An aspartate sits where a short acidic helix gives way to a loop, a little way from a patch of nonpolar side chains. This is the site on our target, a DRTGG domain-containing protein from Rhodococcus.

Target sequence: MTISAEVNCVETASRTRRVLFVGRPGAGTELTRWVALRQWASDRGIESITECEGDVVCAIATEDVLDGLCSPSDAMAMQLARARGVPCVGVRDAHVLQDAI

Starting minibinder, 83 residues: VERLAERLERLFDAFVNEFLALREIKKALRRAAKSSSEASKEALERAEESVEELERELERAWRSAQALRRRNRWHFRRRRRAA

A model of the two together, with the target as the first chain:
């Protein structure tokens, strides 16, 4: 009745945390925070991805994406994240999730 | 007003579902082409080009529908942020 190594692989894969980044940041503060967030993730071994695959701990979206003013690719990523229960925050509010991860 | 917002939401959900389906079809065509004869590869490339043309048409429709969302941008942003 012992299930194969696939169960163990799930536990191992869940240790590689990923953050989904959605959208194209506007110039100025949003871009600066976006770049800092990507660096923050890199410094901690968190993989920055653009497609919702694997163990995604959160999604960070630009303001335009949050307003639905985005590309089809961005909308698809958001829908997949929502379907998987991935919490999503704006670039401006990402510090809230940084404290929790 | 209320009916428009609900209809737009359903329309955009339908758009996203169609884009997801087209993406899966393109993945399947590319996967099939990797394991196919040269003659089959040509047919699969034509099929992929047709899917990409449909995708471009769908993107045009998406942009047209986005104009309605953009005209109501202030209303939707406030409602969302106020919650």
């Amino acid at each position: 009745m012992t299930i194969s190594a696939e169960v163990n692989c799930v536990e191992t894969a869940s240790r590689t945390r990923r953050v989904l980044f959605v959208g194209r940041p506007g110039a100025g503060t949003e871009l600066t925070r976006w770049v800092a967030l990507r660096q923050w993730a890199s410094d901690r071994g968190i993989e920055s991805i653009t497609e919702c695959e694997g163990d995604v701990v959160c999604a960070i979206a630009t303001e335009d994406v949050l307003d639905g003013l985005c590309s089809p690719s961005d909308a698809m990523a958001m829908q997949l994240a929502r379907a998987r229960g991935v919490p999503c925050v704006g670039v401006r509010d990402a510090h809230v999730l940084q404290d929790a991860i | 007003v209320e009916r428009l917002a609900e209809r737009l939401e359903r329309l955009f959900d339908a758009f996203v579902n169609e884009f997801l389906a087209l993406r899966e079809i393109k993945k399947a065509l590319r996967r099939a082409a990797k394991s196919s004869s040269e003659a089959s590869k040509e047919a699969l490339e034509r099929a992929e080009e047709s899917v990409e043309e449909l995708e471009r048409e769908l993107e045009r429709a998406w942009r047209s529908a986005q104009a309605l969302r953009r005209r109501n941008r202030w209303h939707f942003r406030r409602r969302r942020r106020a919650a």

All structures and binding effects here are computed rather than measured.

On the binder's first helix, V16, F19 and L20 gather around target M76, while N17 hydrogen-bonds to target Q79. On its second helix, W62, Q66 and R69 hydrogen-bond to the backbone of the target loop. Binder R73 and R77 pair with that aspartate, D67, while R80 and R81 reach target L66 and E63.

Each step makes replacements in the parent sequence, the best binder so far.

## Step 1: F19H, R69K, R80K

Binder F19 rests on target P72 and M76, while R69 and R80 hydrogen-bond to the target backbone at G68 and L66. The variant ranks far worse. It has no reliable modelled pose, so contacts cannot show which replacement is responsible.

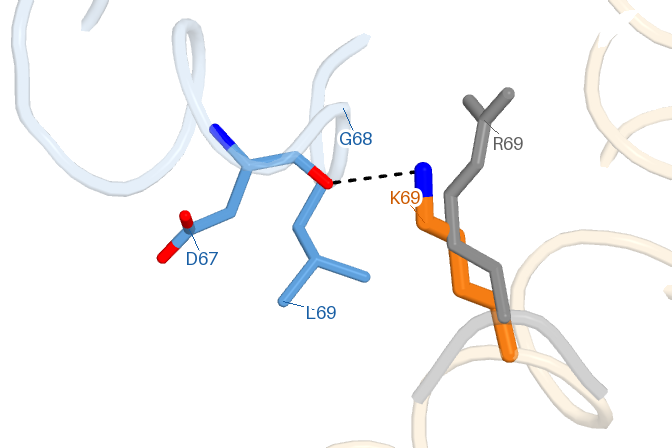
R69K near target D67, G68 and L69, with the old side chain gray, the new one orange and target residues blue. Dashes in these pictures mark polar contacts in a single prediction; a bond that most other predictions lack is treated as absent in the text.

## Step 2: A5I, L11I

Neither A5 nor L11, on the binder's first helix, keeps contact with the target. The pair is predicted to be beneficial and joins the parent sequence. The isoleucines also stay off the interface, although binder R80 gains a salt bridge to target E63. Any effect is presumably indirect.

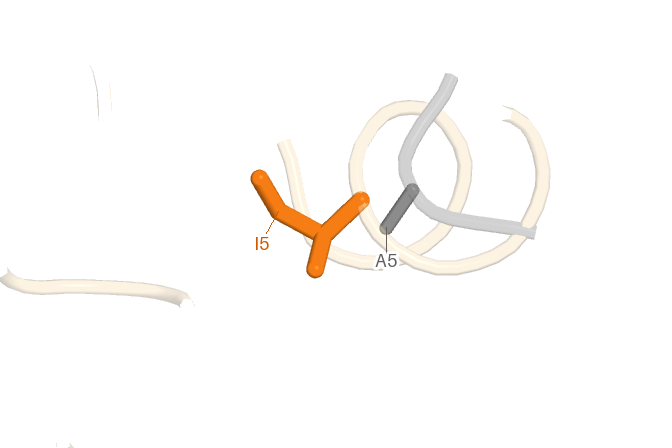
A5I, with no target residue close enough to draw.

## Step 3: F19L, R70F, R80T

Binder F19 covers target P72 and M76, R70 grazes target L69, and R80 holds target E63, L66 and D67. Predicted binding is much weaker. No dependable pose emerges, but losing both a ring on the nonpolar patch and a charge beside the acids is a plausible cause.

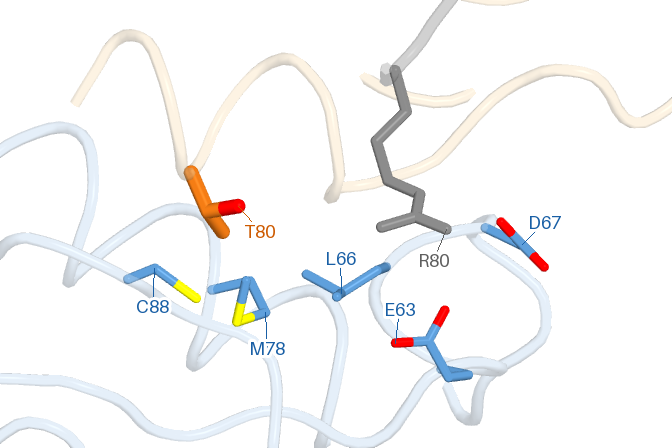
R80T laid onto the parent's pose, with target E63, L66, D67, M78 and C88.

## Step 4: V16G, R80K

Binder V16 nestles against target A75, M76 and Q79, and R80 pairs with target E63 and D67. Predicted affinity is far lower. Glycine hardly reaches its neighbors, lysine keeps target L66 without the salt bridges, and binder R69 loses its backbone hydrogen bond. Glycine probably leaves a gap and may loosen the helix too.

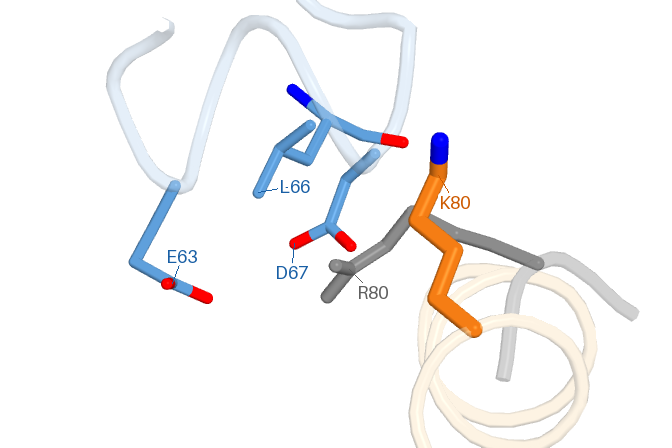
R80K with target E63, L66 and D67.

## Step 5: R73Y, R80I

Binder R73 bridges target D64 and D67 and leans on L69, while R80 engages target E63, L66 and D67. This design ranks worse. Both new side chains touch D67, and tyrosine hydrogen-bonds to it while keeping L69. Neutral contacts seem a poor substitute for salt bridges on such an acidic surface.

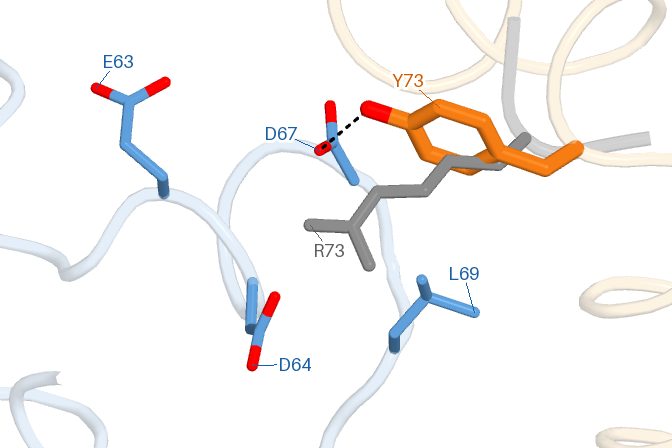
R73Y with target E63, D64, D67 and L69.

## Step 6: F15L, V16T, L54R

Of these binder residues, only V16 consistently meets the target, at A75, M76 and Q79. Predicted binding is stronger, and all three replacements enter the parent sequence. Threonine, branched like valine and similar in size, keeps the same partners, while L15 and R54 make no lasting target contact. These contacts do not explain the gain.

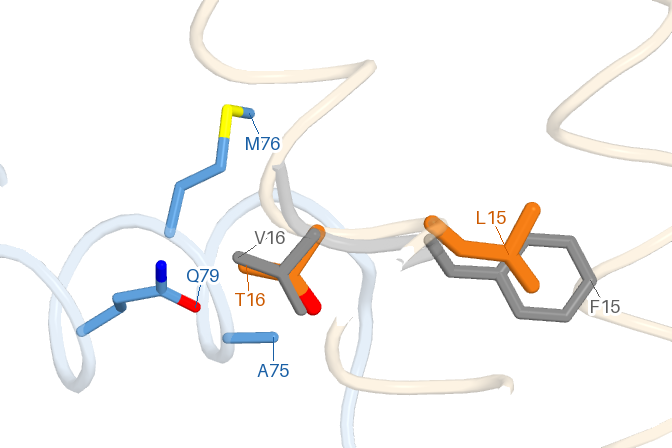
V16T and F15L with target A75, M76 and Q79.

## Step 7: K27R, L68I

Binder K27 forms a salt bridge with target E53, and binder L68 lies off the interface. The change is predicted to be neutral, so the parent sequence stays. Arginine reaches target E51 as well as E53, and isoleucine finds no partner. The added pairing may only just repay the cost of displacing water from the charges.

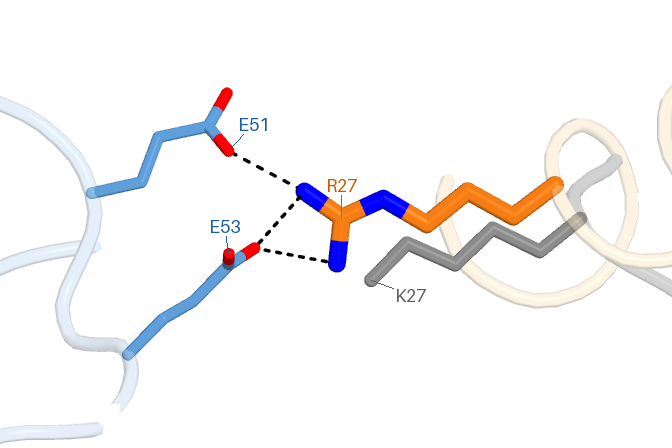
K27R with target E51 and E53.

## Step 8: R77Y, R80A

Both binder arginines pair with target D67, and R80 also meets target E63 and L66. Predicted affinity is lower. Tyrosine only brushes D67, as alanine does L66. Binder R78 picks up a salt bridge to D67, apparently too little to make up for the lost charges.

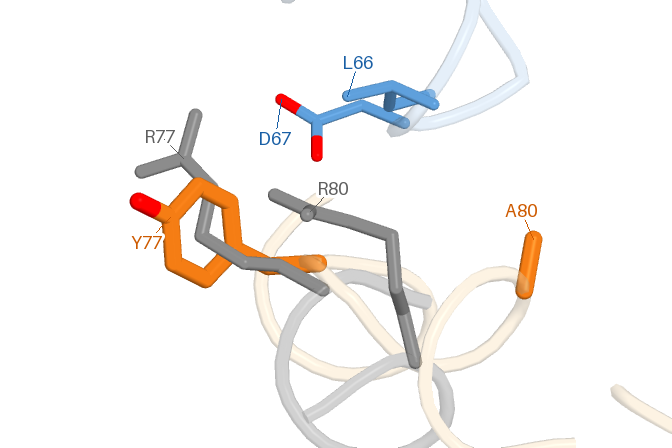
R80A and R77Y with target L66 and D67, the old binder laid onto the new pose.

## Step 9: D13S, F19Y, Q66N

Binder D13 skims target Q79, and F19 sits on target P72 and M76. Binder Q66 lies against target L69 and hydrogen-bonds to the backbone of G68 and C70. The set is predicted to be strongly deleterious.

Serine has no stable contact, tyrosine keeps the ring's partners, and asparagine scarcely meets the loop. Being a carbon shorter probably costs asparagine the hydrogen bonds, though tyrosine's hydroxyl may also suit the nonpolar patch poorly.

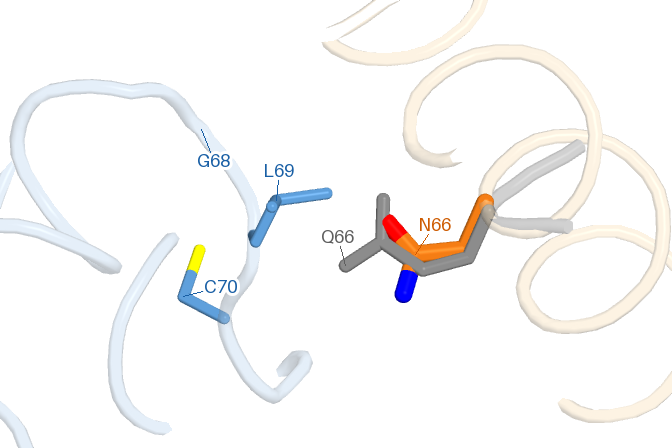
Q66N with target G68, L69 and C70.

## Step 10: F19R, L20F, R77Q

Binder F19 and L20 together cover target P72, M76, Q79 and L80, while R77 pairs with target D67. The result ranks far worse and cannot be placed with confidence. A charge on the nonpolar patch is one suspect, alongside extra bulk at position 20 and the charge lost at 77.

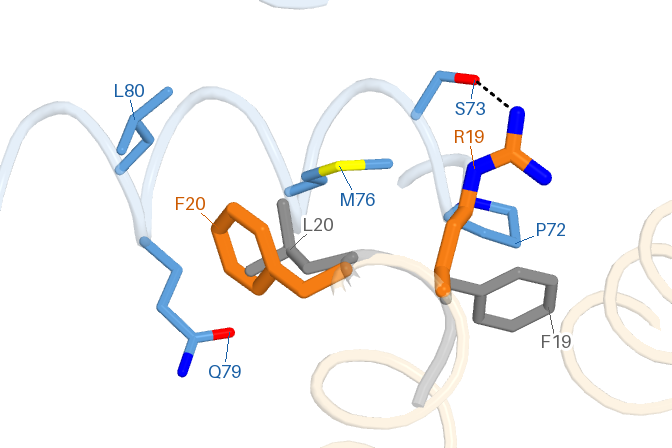
L20F and F19R with target P72, S73, M76, Q79 and L80.

## Step 11: R77V, R80K

Binder R77 and R80 share target D67, with R80 extending to target E63 and L66. Predicted binding is weaker. Valine touches D67 but cannot form a salt bridge, and lysine holds no steady contact. As in step 4, charge alone seems insufficient at position 80, perhaps because lysine lacks arginine's reach and broad hydrogen-bonding tip.

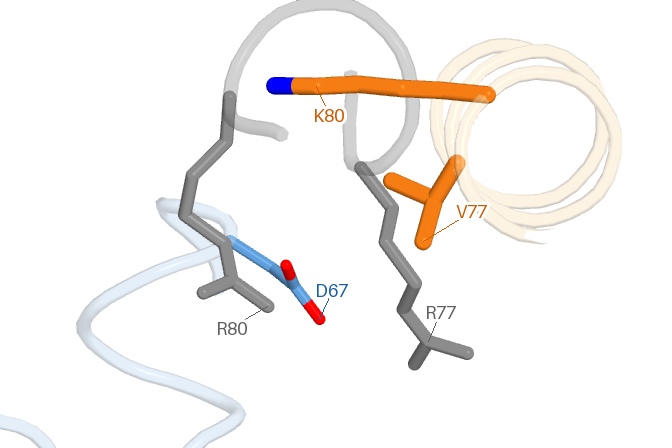
R80K and R77V with target D67, the old binder laid onto the new pose.

## Step 12: T16Q, N17Y, R73N

Binder T16 fits against target A75, M76 and Q79, N17 hydrogen-bonds to that glutamine, and R73 bridges target D64 and D67. Predicted affinity is much lower. Without a trustworthy pose, crowding on the first helix and lost charge on the second remain guesses.

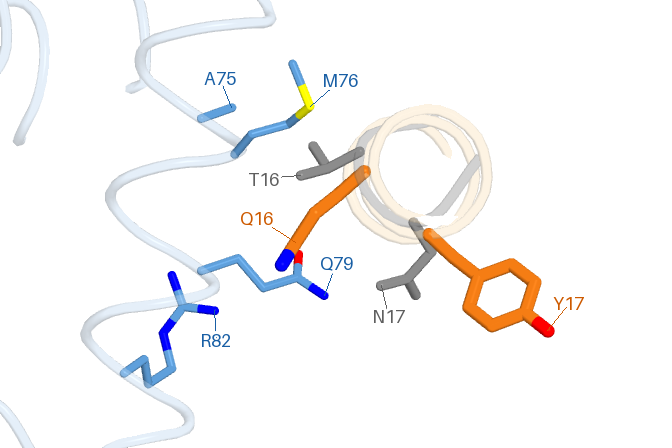
T16Q and N17Y laid onto the parent's pose, with target A75, M76, Q79 and R82.

## Step 13: L20W, R73K, R80Y

Binder L20 lies on target M76, Q79 and L80, while R73 and R80 pair with the target's acidic helix. The combination is predicted to be deleterious.

Tryptophan keeps M76 and L80 and hydrogen-bonds to Q79, and tyrosine settles against target V65, L66, G68 and M78. However, lysine disengages and binder R77 loses target D67. The missing salt bridges likely outweigh both the new packing and new pairings by binder R23 and R78.

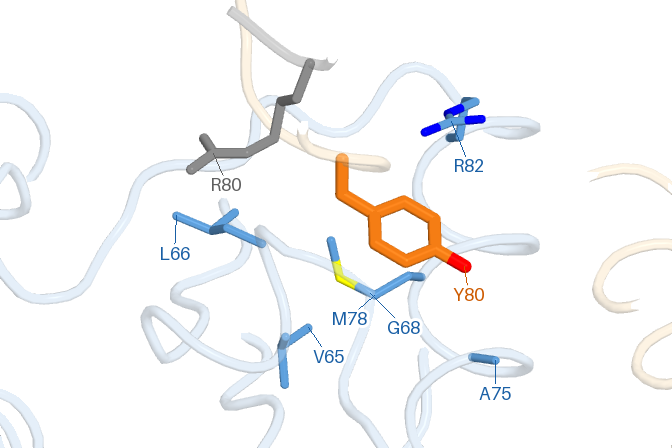
R80Y with target V65, L66, G68, A75, M78 and R82, the old binder laid onto the new pose.

## Step 14: N17S, R81D

Binder N17 hydrogen-bonds to target Q79, and binder R81 sits near the like charge of target R92. Predicted affinity is about the same, and neither replacement is kept. Serine preserves the hydrogen bond, while aspartate has no regular partner. The repulsion at position 81 appears to cost little.

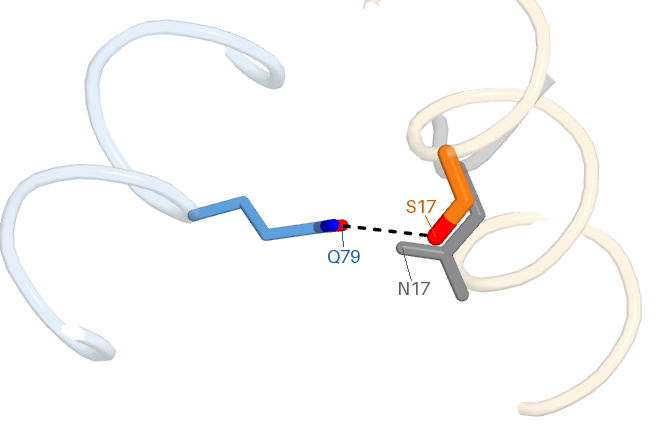
N17S with target Q79.

## Step 15: R69S, R73M

Binder R69 hydrogen-bonds to the backbone of target G68, R73 pairs with target D64 and D67, and both lean on target L69. Predicted binding is far weaker. Neither new residue holds the target, the pose shifts, and binder Q66 and R80 lose contacts too. Together, these arginines may keep the second helix aligned.

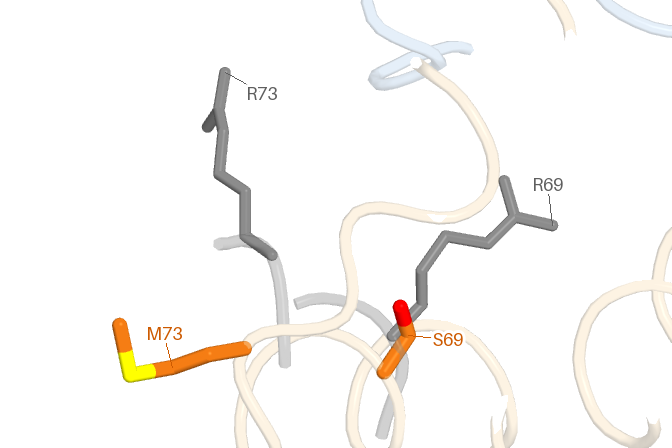
R73M and R69S, the old binder laid onto the new pose, with no target residue near enough to draw.

## Step 16: L20K, R69E

Binder L20 contacts target M76, Q79 and L80, and R69 lies along target G68 and L69. The variant ranks much worse, and its pose is uncertain. Lysine likely fits the nonpolar patch badly, while glutamate cannot donate arginine's hydrogen bond and brings negative charge toward an acidic surface.

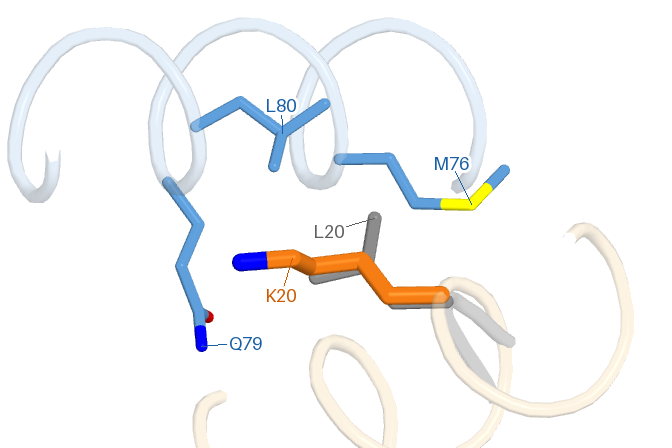
L20K laid onto the parent's pose, with target M76, Q79 and L80.

## Step 17: F19I, R73N

Binder F19 caps target P72 and M76, while R73 spans target D64, D67 and L69. The pair is predicted to be highly deleterious. No convincing pose results, possibly because losing the flat ring and the long charged side chain weakens the hold of both helices at once.

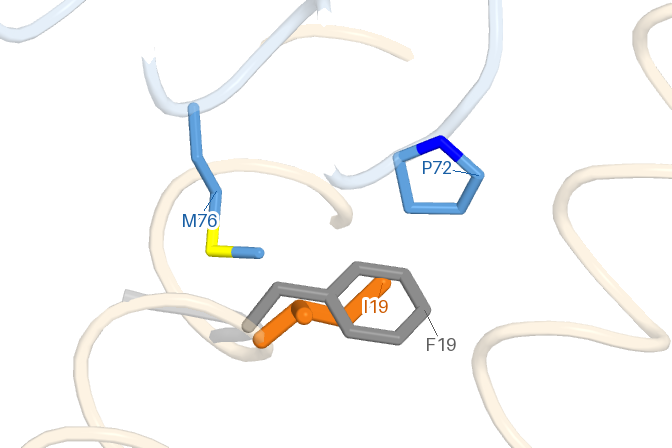
F19I laid onto the parent's pose, with target P72 and M76.

## Step 18: R69V, R80M

Binder R69 grips the target loop at G68 and L69, and R80 meets target E63, L66 and D67. Predicted affinity is lower. Valine keeps L69 without the backbone hydrogen bond, and methionine only grazes L66 and D67. Nearby binder arginines gain contacts, including a salt bridge from R77 to E63, but these seem not to cover the loss.

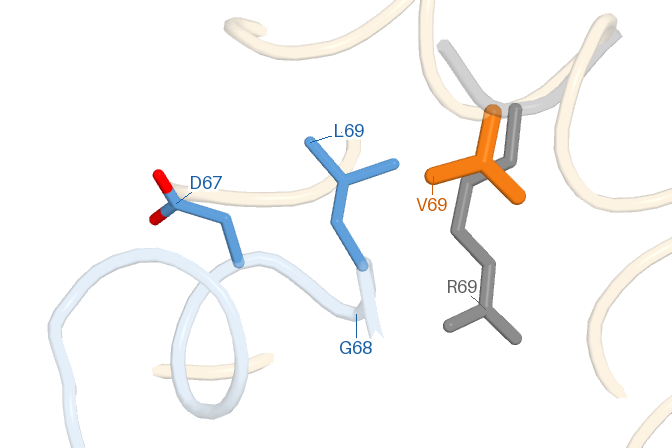
R69V with target D67, G68 and L69.

## What this target wants

The best design comes from step 6. It carries A5I, L11I, F15L, V16T and L54R, ranks far better than the start, and has a confidently predicted interface.

Final sequence: VERLIERLERIFDALTNEFLALREIKKALRRAAKSSSEASKEALERAEESVEERERELERAWRSAQALRRRNRWHFRRRRRAA

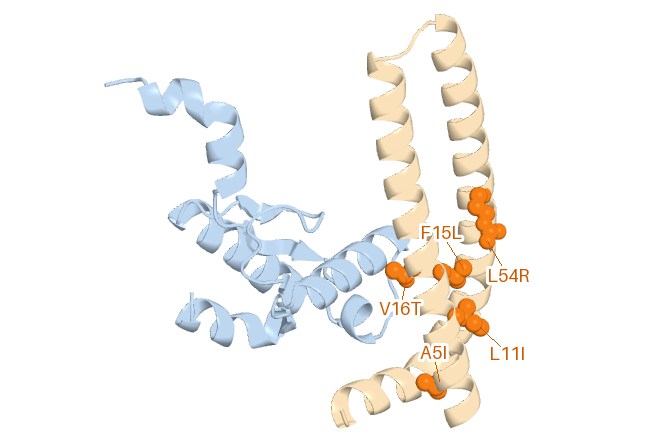
The final complex, with the target pale blue, the binder pale orange and side chains that differ from the start as orange spheres.

Replacements always come in groups here, so preferences at single positions are inferences. Of those retained, only V16T is at the interface, which suggests that positions away from it also deserve attention.

Over the patch around target M76, the predictions favor a compact branched residue at binder position 16, phenylalanine at 19 and leucine at 20. Every variant lacking F19 ranks far worse. A small polar residue at 17, asparagine or serine, serves target Q79.

Along the target loop, they favor long side chains that hydrogen-bond to the backbone: binder Q66 and R69. Binder W62 does this too and packs against target P72 and A75, though it is never varied.

Facing target E63, D64 and D67, they favor arginine at binder positions 73, 77 and 80, with more freedom at 27 and 81. The predictions argue against trading those arginines for lysine or neutral residues, shortening the side chains on the loop, and putting glycine or a charge over the nonpolar patch.